Designing a minibinder against a MarR-type helix-turn-helix protein

A phenylalanine set among prolines and methionines marks the binding site on this target, an HTH marR-type domain-containing protein. Beside that largely nonpolar patch runs a helix bearing both acidic and hydrophobic side chains. The starting 76-residue minibinder covers these surfaces with two helices.

Target sequence: MESREWERIVDHLLSLVPLFYRKFMLPGEFSSQRHMPPSHTQVLLLLHENGTLAVSEIGKRLAISRPNMTPLLNKLIQEELIERHYSEKDRRVILISLTAEGKLLVNQYQQFILDKLKENFQTLSEEEREKLIHSLQTIQNLILKTNE

Starting binder: SKNKERLAKKALKLIAEGKQEKEERSADYKARIAKAAAEGDYEEAARLKNEYQWMLYFEDLYIPILTGLYPFIVNN

The two are predicted to dock like this:
């Protein structure tokens, strides 16, 4: 009985993961946003969520080596999307933050994602959208409980 | 059990399909990039390279999830 329930969960996960990928992860649509590669976009999003970060922390969180990080950051600085400055407490530490233009670009990406979600779900009835919201809330709540 | 075996086969099938799709789409992108470069359309070649990087990024998000589920199915 309990083993059967876990098999049903795994069965649904195996079906949902590829379906989500095909429905929402469209390379052409993401690449058309300012022609930025995923690595550059990941840095901007990370800074948006966390604020100012050290270069070492960005590399650690995104699993990007220092040699690969340097040209990436230089490109983003050249495009005026991020700025570099040194920590007052330790001048050997290089800090990175978003510029006003960088914040604007991140907001544009977030709006693009939101609009894409609306397009995919606009064919659902109001009742179906409420069912989807409740289902997602249930999943989130249950996942959070499993970590305790 | 028969359900455990079925889920293991389903996972292997989906993993194989994902890897095959990645290979086919990679070959297509490489051919289109090479064609654009040969025609001197370097802006189009750069655009296609960026789109290819996004395709690889997305494939590398979901295929490892499927691969990680397989040992869990077999061992539990």
């Amino acid at each position: 009985m309990e083993s059967r329930e876990w098999e049903r969960i795994v069965d649904h996960l195996l079906s949902l993961v590829p379906l989500f990928y095909r429905k929402f992860m469209l390379p052409g649509e993401f690449s058309s946003q300012r022609h930025m590669p995923p690595s550059h976009t990941q840095v901007l999003l990370l800074l948006h969520e966390n604020g100012t970060l050290a270069v070492s922390e960005i590399g650690k969180r995104l699993a990007i080596s220092r040699p690969n990080m340097t040209p990436l950051l230089n490109k983003l600085i050249q495009e005026e999307l991020i700025e570099r400055h040194y920590s007052e407490k330790d001048r050997r530490v290089i800090l990175i933050s978003l510029t006003a233009e960088g914040k604007l670009l991140v907001n544009q990406y977030q709006q693009f994602i939101l609009d894409k979600l609306k397009e995919n779900f606009q064919t659902l009835s109001e009742e179906e959208r409420e069912k989807l919201i409740h289902s997602l809330q249930t999943i989130q709540n249950l996942i959070l409980k499993t970590n305790e | 059990s028969k359900n455990k075996e079925r889920l293991a086969k389903k996972a292997l099938k989906l993993i194989a399909e994902g890897k095959q799709e990645k290979e086919e789409r990679s070959a297509d992108y490489k051919a289109r990039i090479a064609k654009a470069a040969a025609e001197g359309d370097y802006e189009e070649a750069a655009r296609l390279k960026n789109e290819y990087q996004w395709m690889l990024y997305f494939e590398d998000l979901y295929i490892p999830i499927l691969t990680g589920l397989y040992p869990f199915i077999v061992n539990n």

All structures and binding effects described here are predicted by computer, not measured at the bench. Every change is made in the binder, and each mutant is compared with the current lead, the best design up to that point.

1. Should the R6P, Y29V mutant bind worse than the starting design? Prediction: Yes, far worse. In the binder's first helix, Arg6 forms a salt bridge with target Asp11, while Tyr29 only grazes target Pro27. The mutant cannot be placed reliably on the target. Proline removes the charge and may distort the helix, although the two changes are not tested separately.

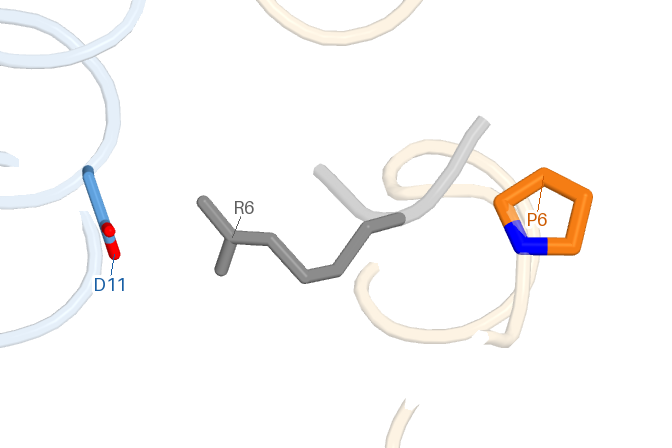
R6P overlaid on the earlier pose near target Asp11, with the old side chain gray, the new one orange and the target's residues blue. Here and below, any dashes link polar atoms that lie close in one sampled model; the description keeps to bonds found in a majority of the models.

2. Suppose L14I and W54V are introduced. What happens to binding? Prediction: It probably weakens greatly. Binder Leu14 meets the target's own Leu14. Trp54, in the second helix, lies against target Pro27, Phe30, Ser31, Pro37, Pro38 and Thr41 and hydrogen-bonds to the Met36 backbone. Valine can supply neither that broad surface nor that bond, which may be why no convincing complex emerges.

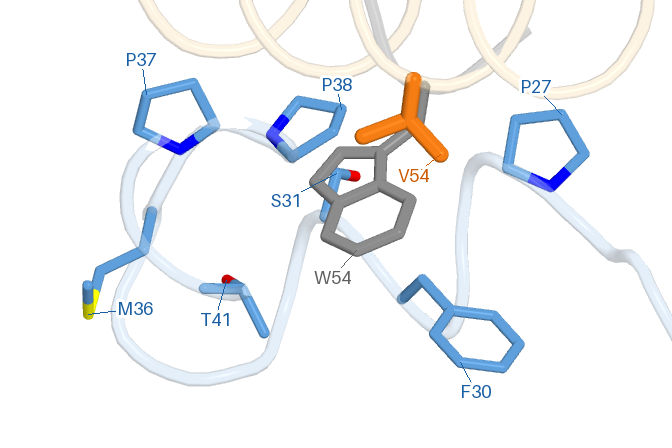
W54V overlaid on the earlier pose, among target Pro27, Phe30, Met36 and Pro38.

3. Verdict on K10I with F72V? Prediction: Detrimental. Binder Lys10 pairs with target Asp11, hydrogen-bonds to its backbone and to Ser15, and rests on target Leu14. Binder Phe72 has no lasting target contact. The mutant's placement is uncertain, but losing lysine's polar interactions is a plausible cause.

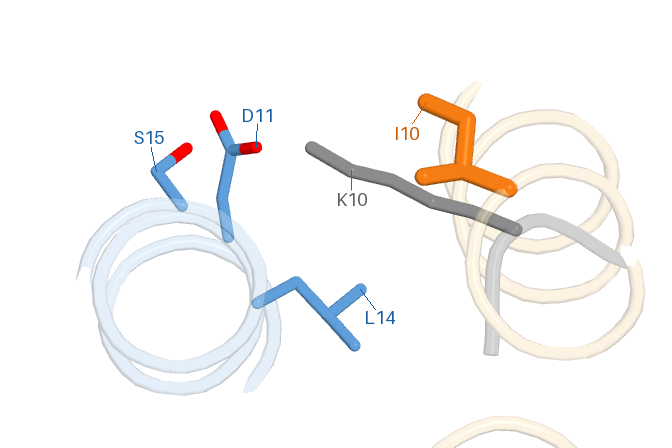
K10I beside target Asp11, Leu14 and Ser15.

4. Should the R25M, E51Y mutant bind worse than the current lead? Prediction: Yes, much worse. Binder Arg25 only brushes target Pro27, whereas Glu51 sits against target Pro27 and Gly28. A tyrosine ring may be too bulky so near the target's backbone, though there is no dependable model of the complex to confirm this.

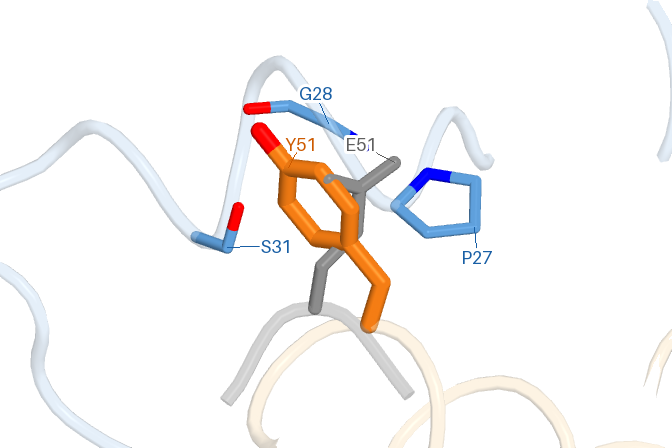
E51Y overlaid on the earlier pose, near target Pro27, Gly28 and Ser31.

5. Suppose the second helix receives Q53E, Y57F and F58L. How does binding respond? Prediction: Probably with little change. Binder Glu53 still touches target Pro38, and Phe57 keeps tyrosine's contacts with target Pro38 and Gln42, suggesting that the hydroxyl is dispensable. The smaller Leu58 holds target Met25 and Pro27 but gives up Leu26 and Phe30. The starting design remains the current lead.

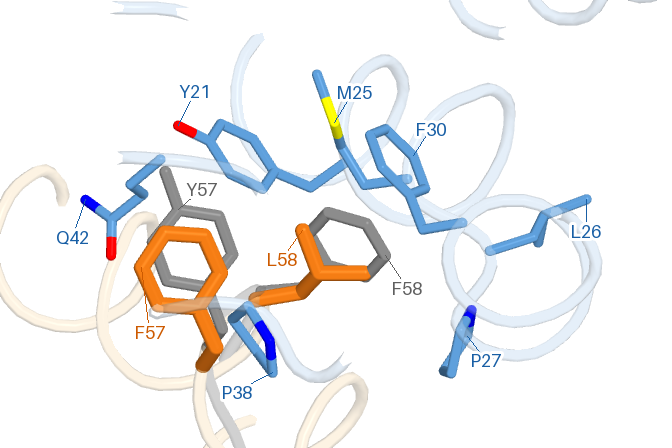
F58L and Y57F with target Met25, Pro27, Phe30, Pro38 and Gln42.

6. Verdict on N50W with W54L? Prediction: Strongly detrimental. Binder Asn50 hydrogen-bonds to the backbone of target Ser31, and Trp54, a helical turn away, to that of Met36. The mutant finds no clear binding position. A tryptophan at position 50 apparently cannot make up for the side chains removed.

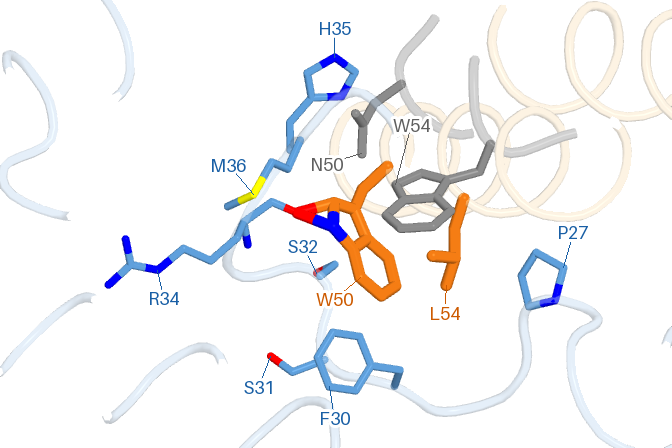
W54L and N50W near target Phe30, Ser31, His35 and Met36.

7. Should the E51Y, W54L, Y62W mutant bind worse than the current lead? Prediction: Yes, by a wide margin. Binder Glu51 and Trp54 both lean on target Pro27, and Tyr62 lies against target Tyr21. The new contacts cannot be established. Losing Trp54 is again a suspect, but E51Y also appears in a poor mutant that keeps the tryptophan.

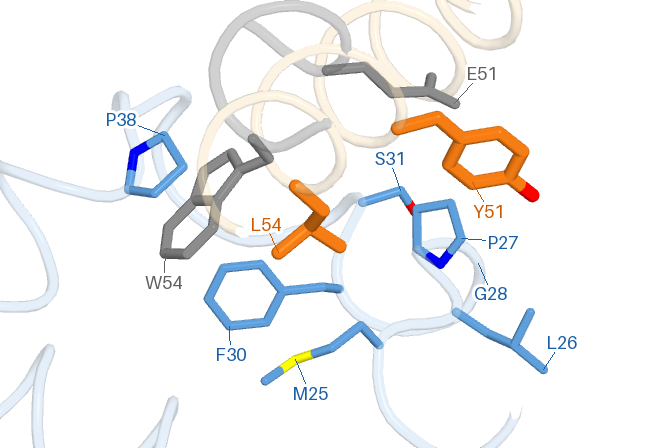
W54L and E51Y near target Pro27, Gly28, Phe30 and Pro38.

8. Suppose N3E, R25K and E59A are introduced. What happens to binding? Prediction: It likely improves. Binder Asn3 hydrogen-bonds to target Glu7; Glu3 instead rests against it, close to the like charges of target Glu7 and Asp11, which hardly explains a gain. Position 25 shifts its glancing contact from target Pro27 to Tyr21, which Ala59 now grazes too, and binder Leu14 gains target Pro18. Better nonpolar packing may contribute, but no change is isolated. All three carry forward into the current lead.

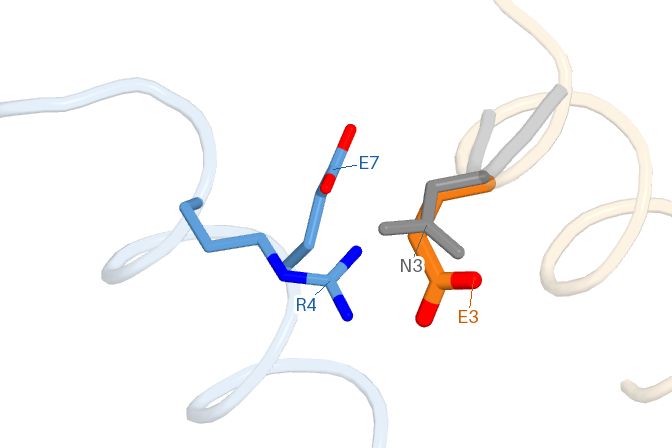
N3E beside target Arg4 and Glu7.

9. Verdict on E51T, W54M and Y57K together? Prediction: Highly detrimental. These binder positions line one face of the second helix, with Glu51 on target Pro27, Gly28 and Ser31, Trp54 spanning the prolines, and Tyr57 on target Pro38 and Gln42. No trustworthy arrangement results. Flexible methionine and lysine are probably poor substitutes for flat rings against proline.

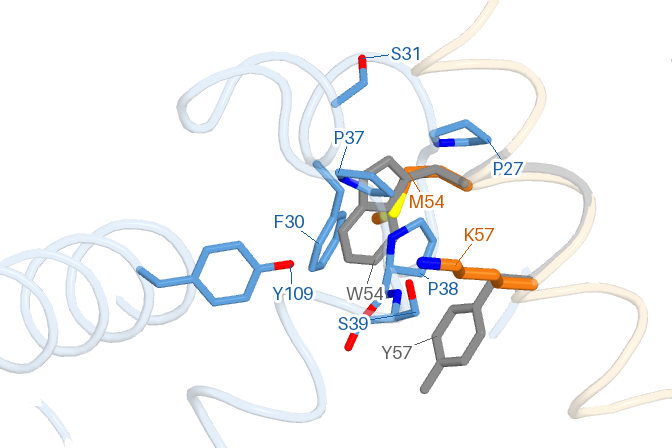
W54M and Y57K overlaid on the earlier pose, near target Phe30, Pro37, Pro38 and Tyr109.

10. Should the E51H, Y62A, I73V mutant bind worse than the current lead? Prediction: Yes, far worse. In the lead, binder Tyr62 covers target Val17, Pro18 and Tyr21, and Ile73 meets target Val10. Shrinking both presumably strips hydrophobic contact from the target helix, while His51 may crowd target Gly28. Where the mutant sits is unresolved.

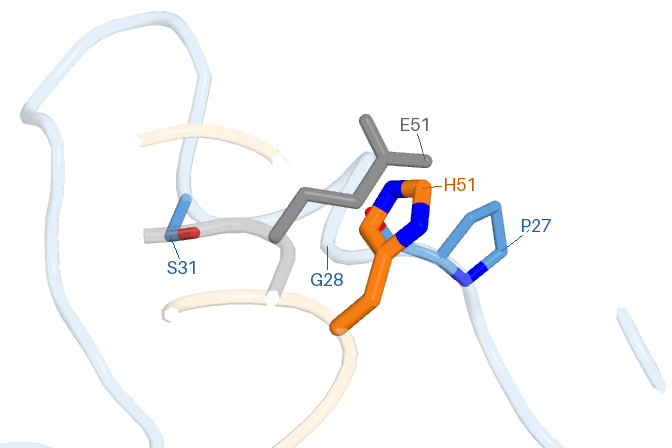
E51H beside target Pro27, Gly28 and Ser31.

11. Suppose the binder takes on E21R, Y62R and L66R. What becomes of binding? Prediction: It probably drops sharply. Binder Glu21 forms a salt bridge with target Arg22, while Tyr62 and Leu66 cover target Val17 and Pro18. No credible complex is found. The arginines would be expected to turn an attraction into repulsion and put charge on a nonpolar surface.

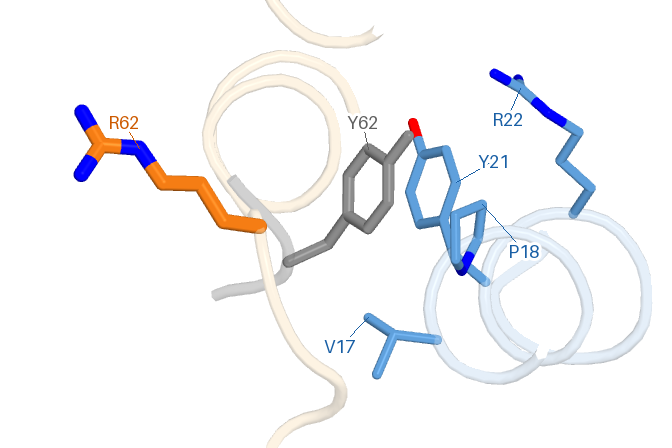
Y62R overlaid on the earlier pose, near target Val17, Pro18, Tyr21 and Arg22.

12. Verdict on E3R, L7R and M55Y? Prediction: Severely detrimental. Binder Glu3 sits by target Glu7 and Asp11, Leu7 touches both and also target Val10, and Met55 meets target Pro27. Arginine looks suited to those acids, yet the mutant has no settled placement. Losing leucine's compact fit or crowding the proline may outweigh any charge benefit.

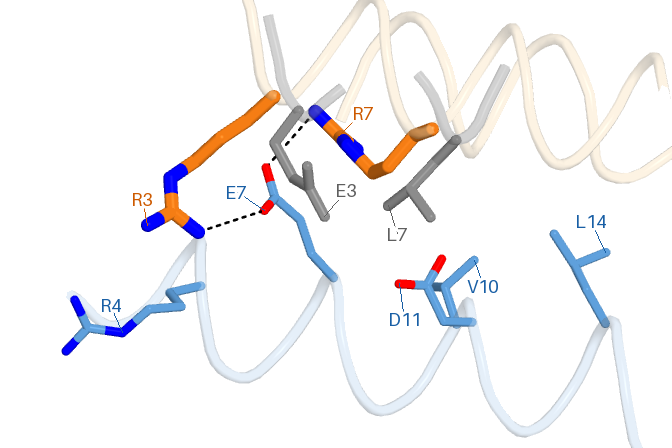
E3R and L7R near target Arg4, Glu7, Val10 and Asp11.

13. Should the L7K, N50Y mutant bind worse than the current lead? Prediction: Yes, much worse. Binder Leu7 again gives way to a charged residue. Binder Asn50, which fits against target Ser31 and His35 and bonds to the Ser31 backbone, again becomes a large aromatic. Either could be responsible, and the model is too uncertain to show new contacts.

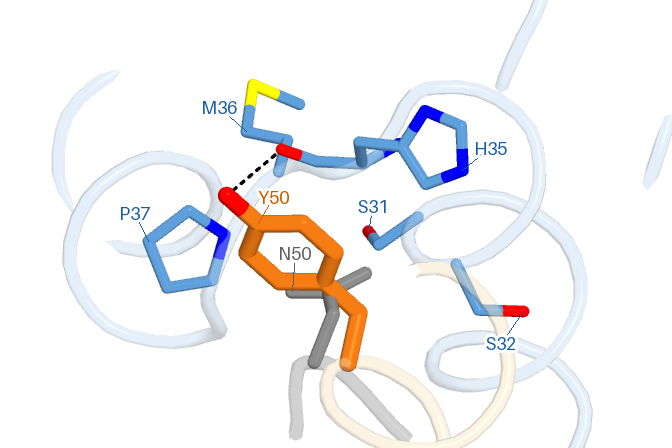
N50Y near target Ser31, His35 and Met36.

14. Suppose E3R and F58W are introduced. What happens to binding? Prediction: It probably weakens. Binder Arg3 gains a salt bridge with target Glu7 but approaches the like charge of target Arg4. Trp58 keeps phenylalanine's contacts with target Tyr21 and Met25 while losing Leu26, Pro27 and Phe30. Binder Leu14 and Glu51 also slip off target Pro18 and Pro27, respectively, and Asn50 loses its hydrogen bond. The larger ring may be wedging the surfaces apart.

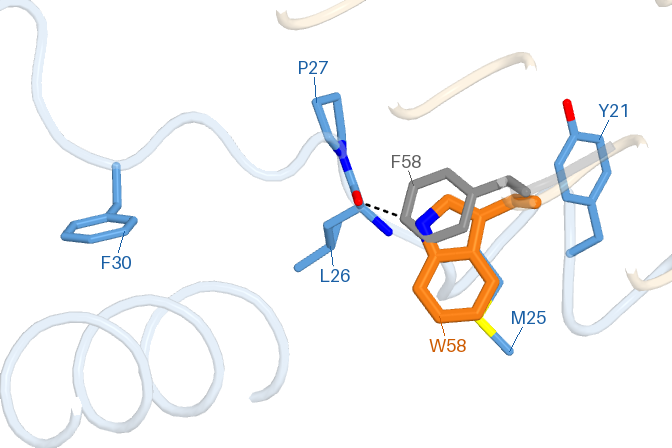
F58W among target Tyr21, Met25, Leu26, Pro27 and Phe30.

15. Verdict on A27E with P64K? Prediction: Beneficial. Neither position touches the target consistently, before or after. Binder Ser1 gains a hydrogen bond to target Glu7, while Phe58 loses target Tyr21, Leu26 and Pro27, so the contacts offer no clear explanation. Removing a proline may steady the second helix, though its effect is not separated from that of A27E. Both changes join the current lead.

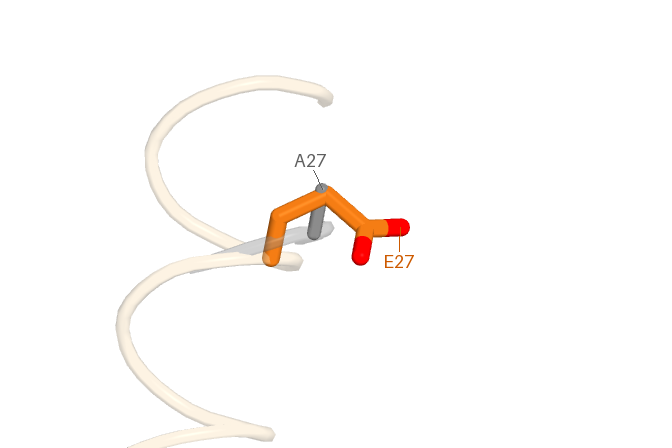
A27E, with no target residue close enough to be drawn.

16. Should the W54Y, Y62F, L69M mutant bind worse than the current lead? Prediction: Yes, far worse. Binder Tyr54 keeps the hydrogen bond to target Met36 and adds others to the Pro37 backbone and Thr41. Phe62 retains tyrosine's partners, and Met69 reaches target Leu14 as well as Leu13, although binder Phe58 loses target Phe30. These contacts do not readily explain so large a drop. Tryptophan's size and shape may matter more than extra hydrogen bonds.

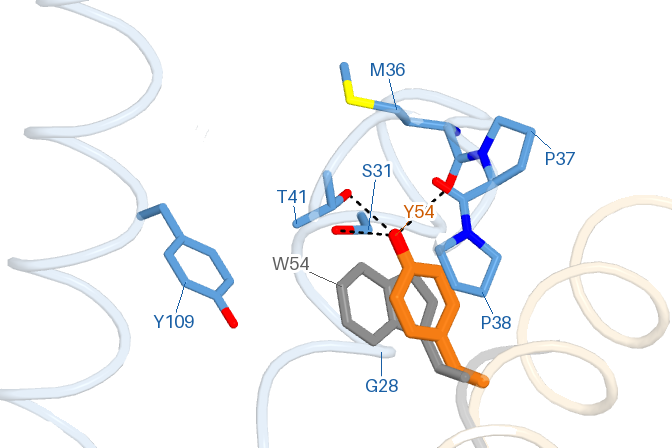
W54Y among target Ser31, Met36, Pro37, Pro38 and Thr41.

17. Suppose Y57F and F58L are made in the current lead. How does binding respond? Prediction: It likely improves. Binder Phe57 stays on target Pro38 and Gln42. Leu58 keeps target Met25 and Phe30 and regains Pro27, while binder Leu61 now reaches Met25, suggesting a snugger fit. The same pair is neutral in mutant 5, so the difference may lie in omitting Q53E or in the changes adopted since. Both are kept.

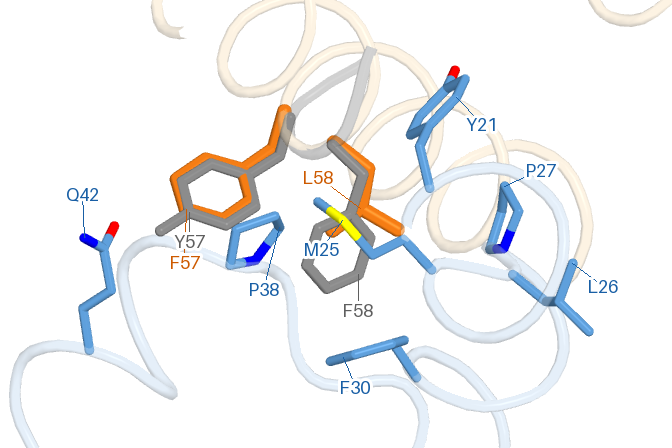
F58L and Y57F with target Met25, Pro27, Phe30, Pro38 and Gln42.

Mutant 17 is the best design overall. It carries N3E, R25K, A27E, Y57F, F58L, E59A and P64K, has a confidently modelled interface, and is predicted to bind far better than the starting design.

Final binder: SKEKERLAKKALKLIAEGKQEKEEKSEDYKARIAKAAAEGDYEEAARLKNEYQWMLFLADLYIKILTGLYPFIVNN

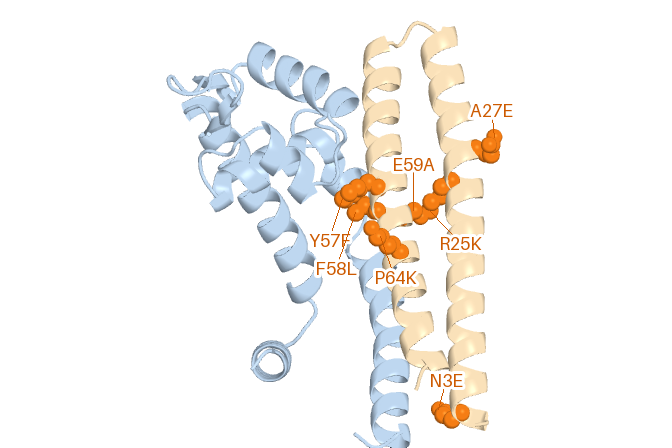
The whole final complex, with the target pale blue, the binder pale orange and the side chains that differ from the start as orange spheres.

The predictions favor a binder that keeps Trp54 across target Pro27, Phe30, Pro37 and Pro38, hydrogen-bonded to the Met36 backbone. Every mutant replacing it fares far worse, though always with other changes present. Nearby, they favor a ring at binder position 57 against target Pro38 and a moderately sized hydrophobic residue at 58 against target Met25 and Phe30. Binder Asn50 and Glu51 are best retained, since mutants with rings at either position all do badly.

Along the target helix, the favored binder keeps Leu7, Leu14, Tyr62, Leu66 and Ile73 over the nonpolar strip from target Val10 to Tyr21. It also offers positive Arg6 and Lys10 to target Asp11 and negative Glu21 to target Arg22. As far as combined changes allow a judgment, the predictions argue against prolines within the binder's helices, positive charges on that nonpolar strip, and extra bulk around Trp54.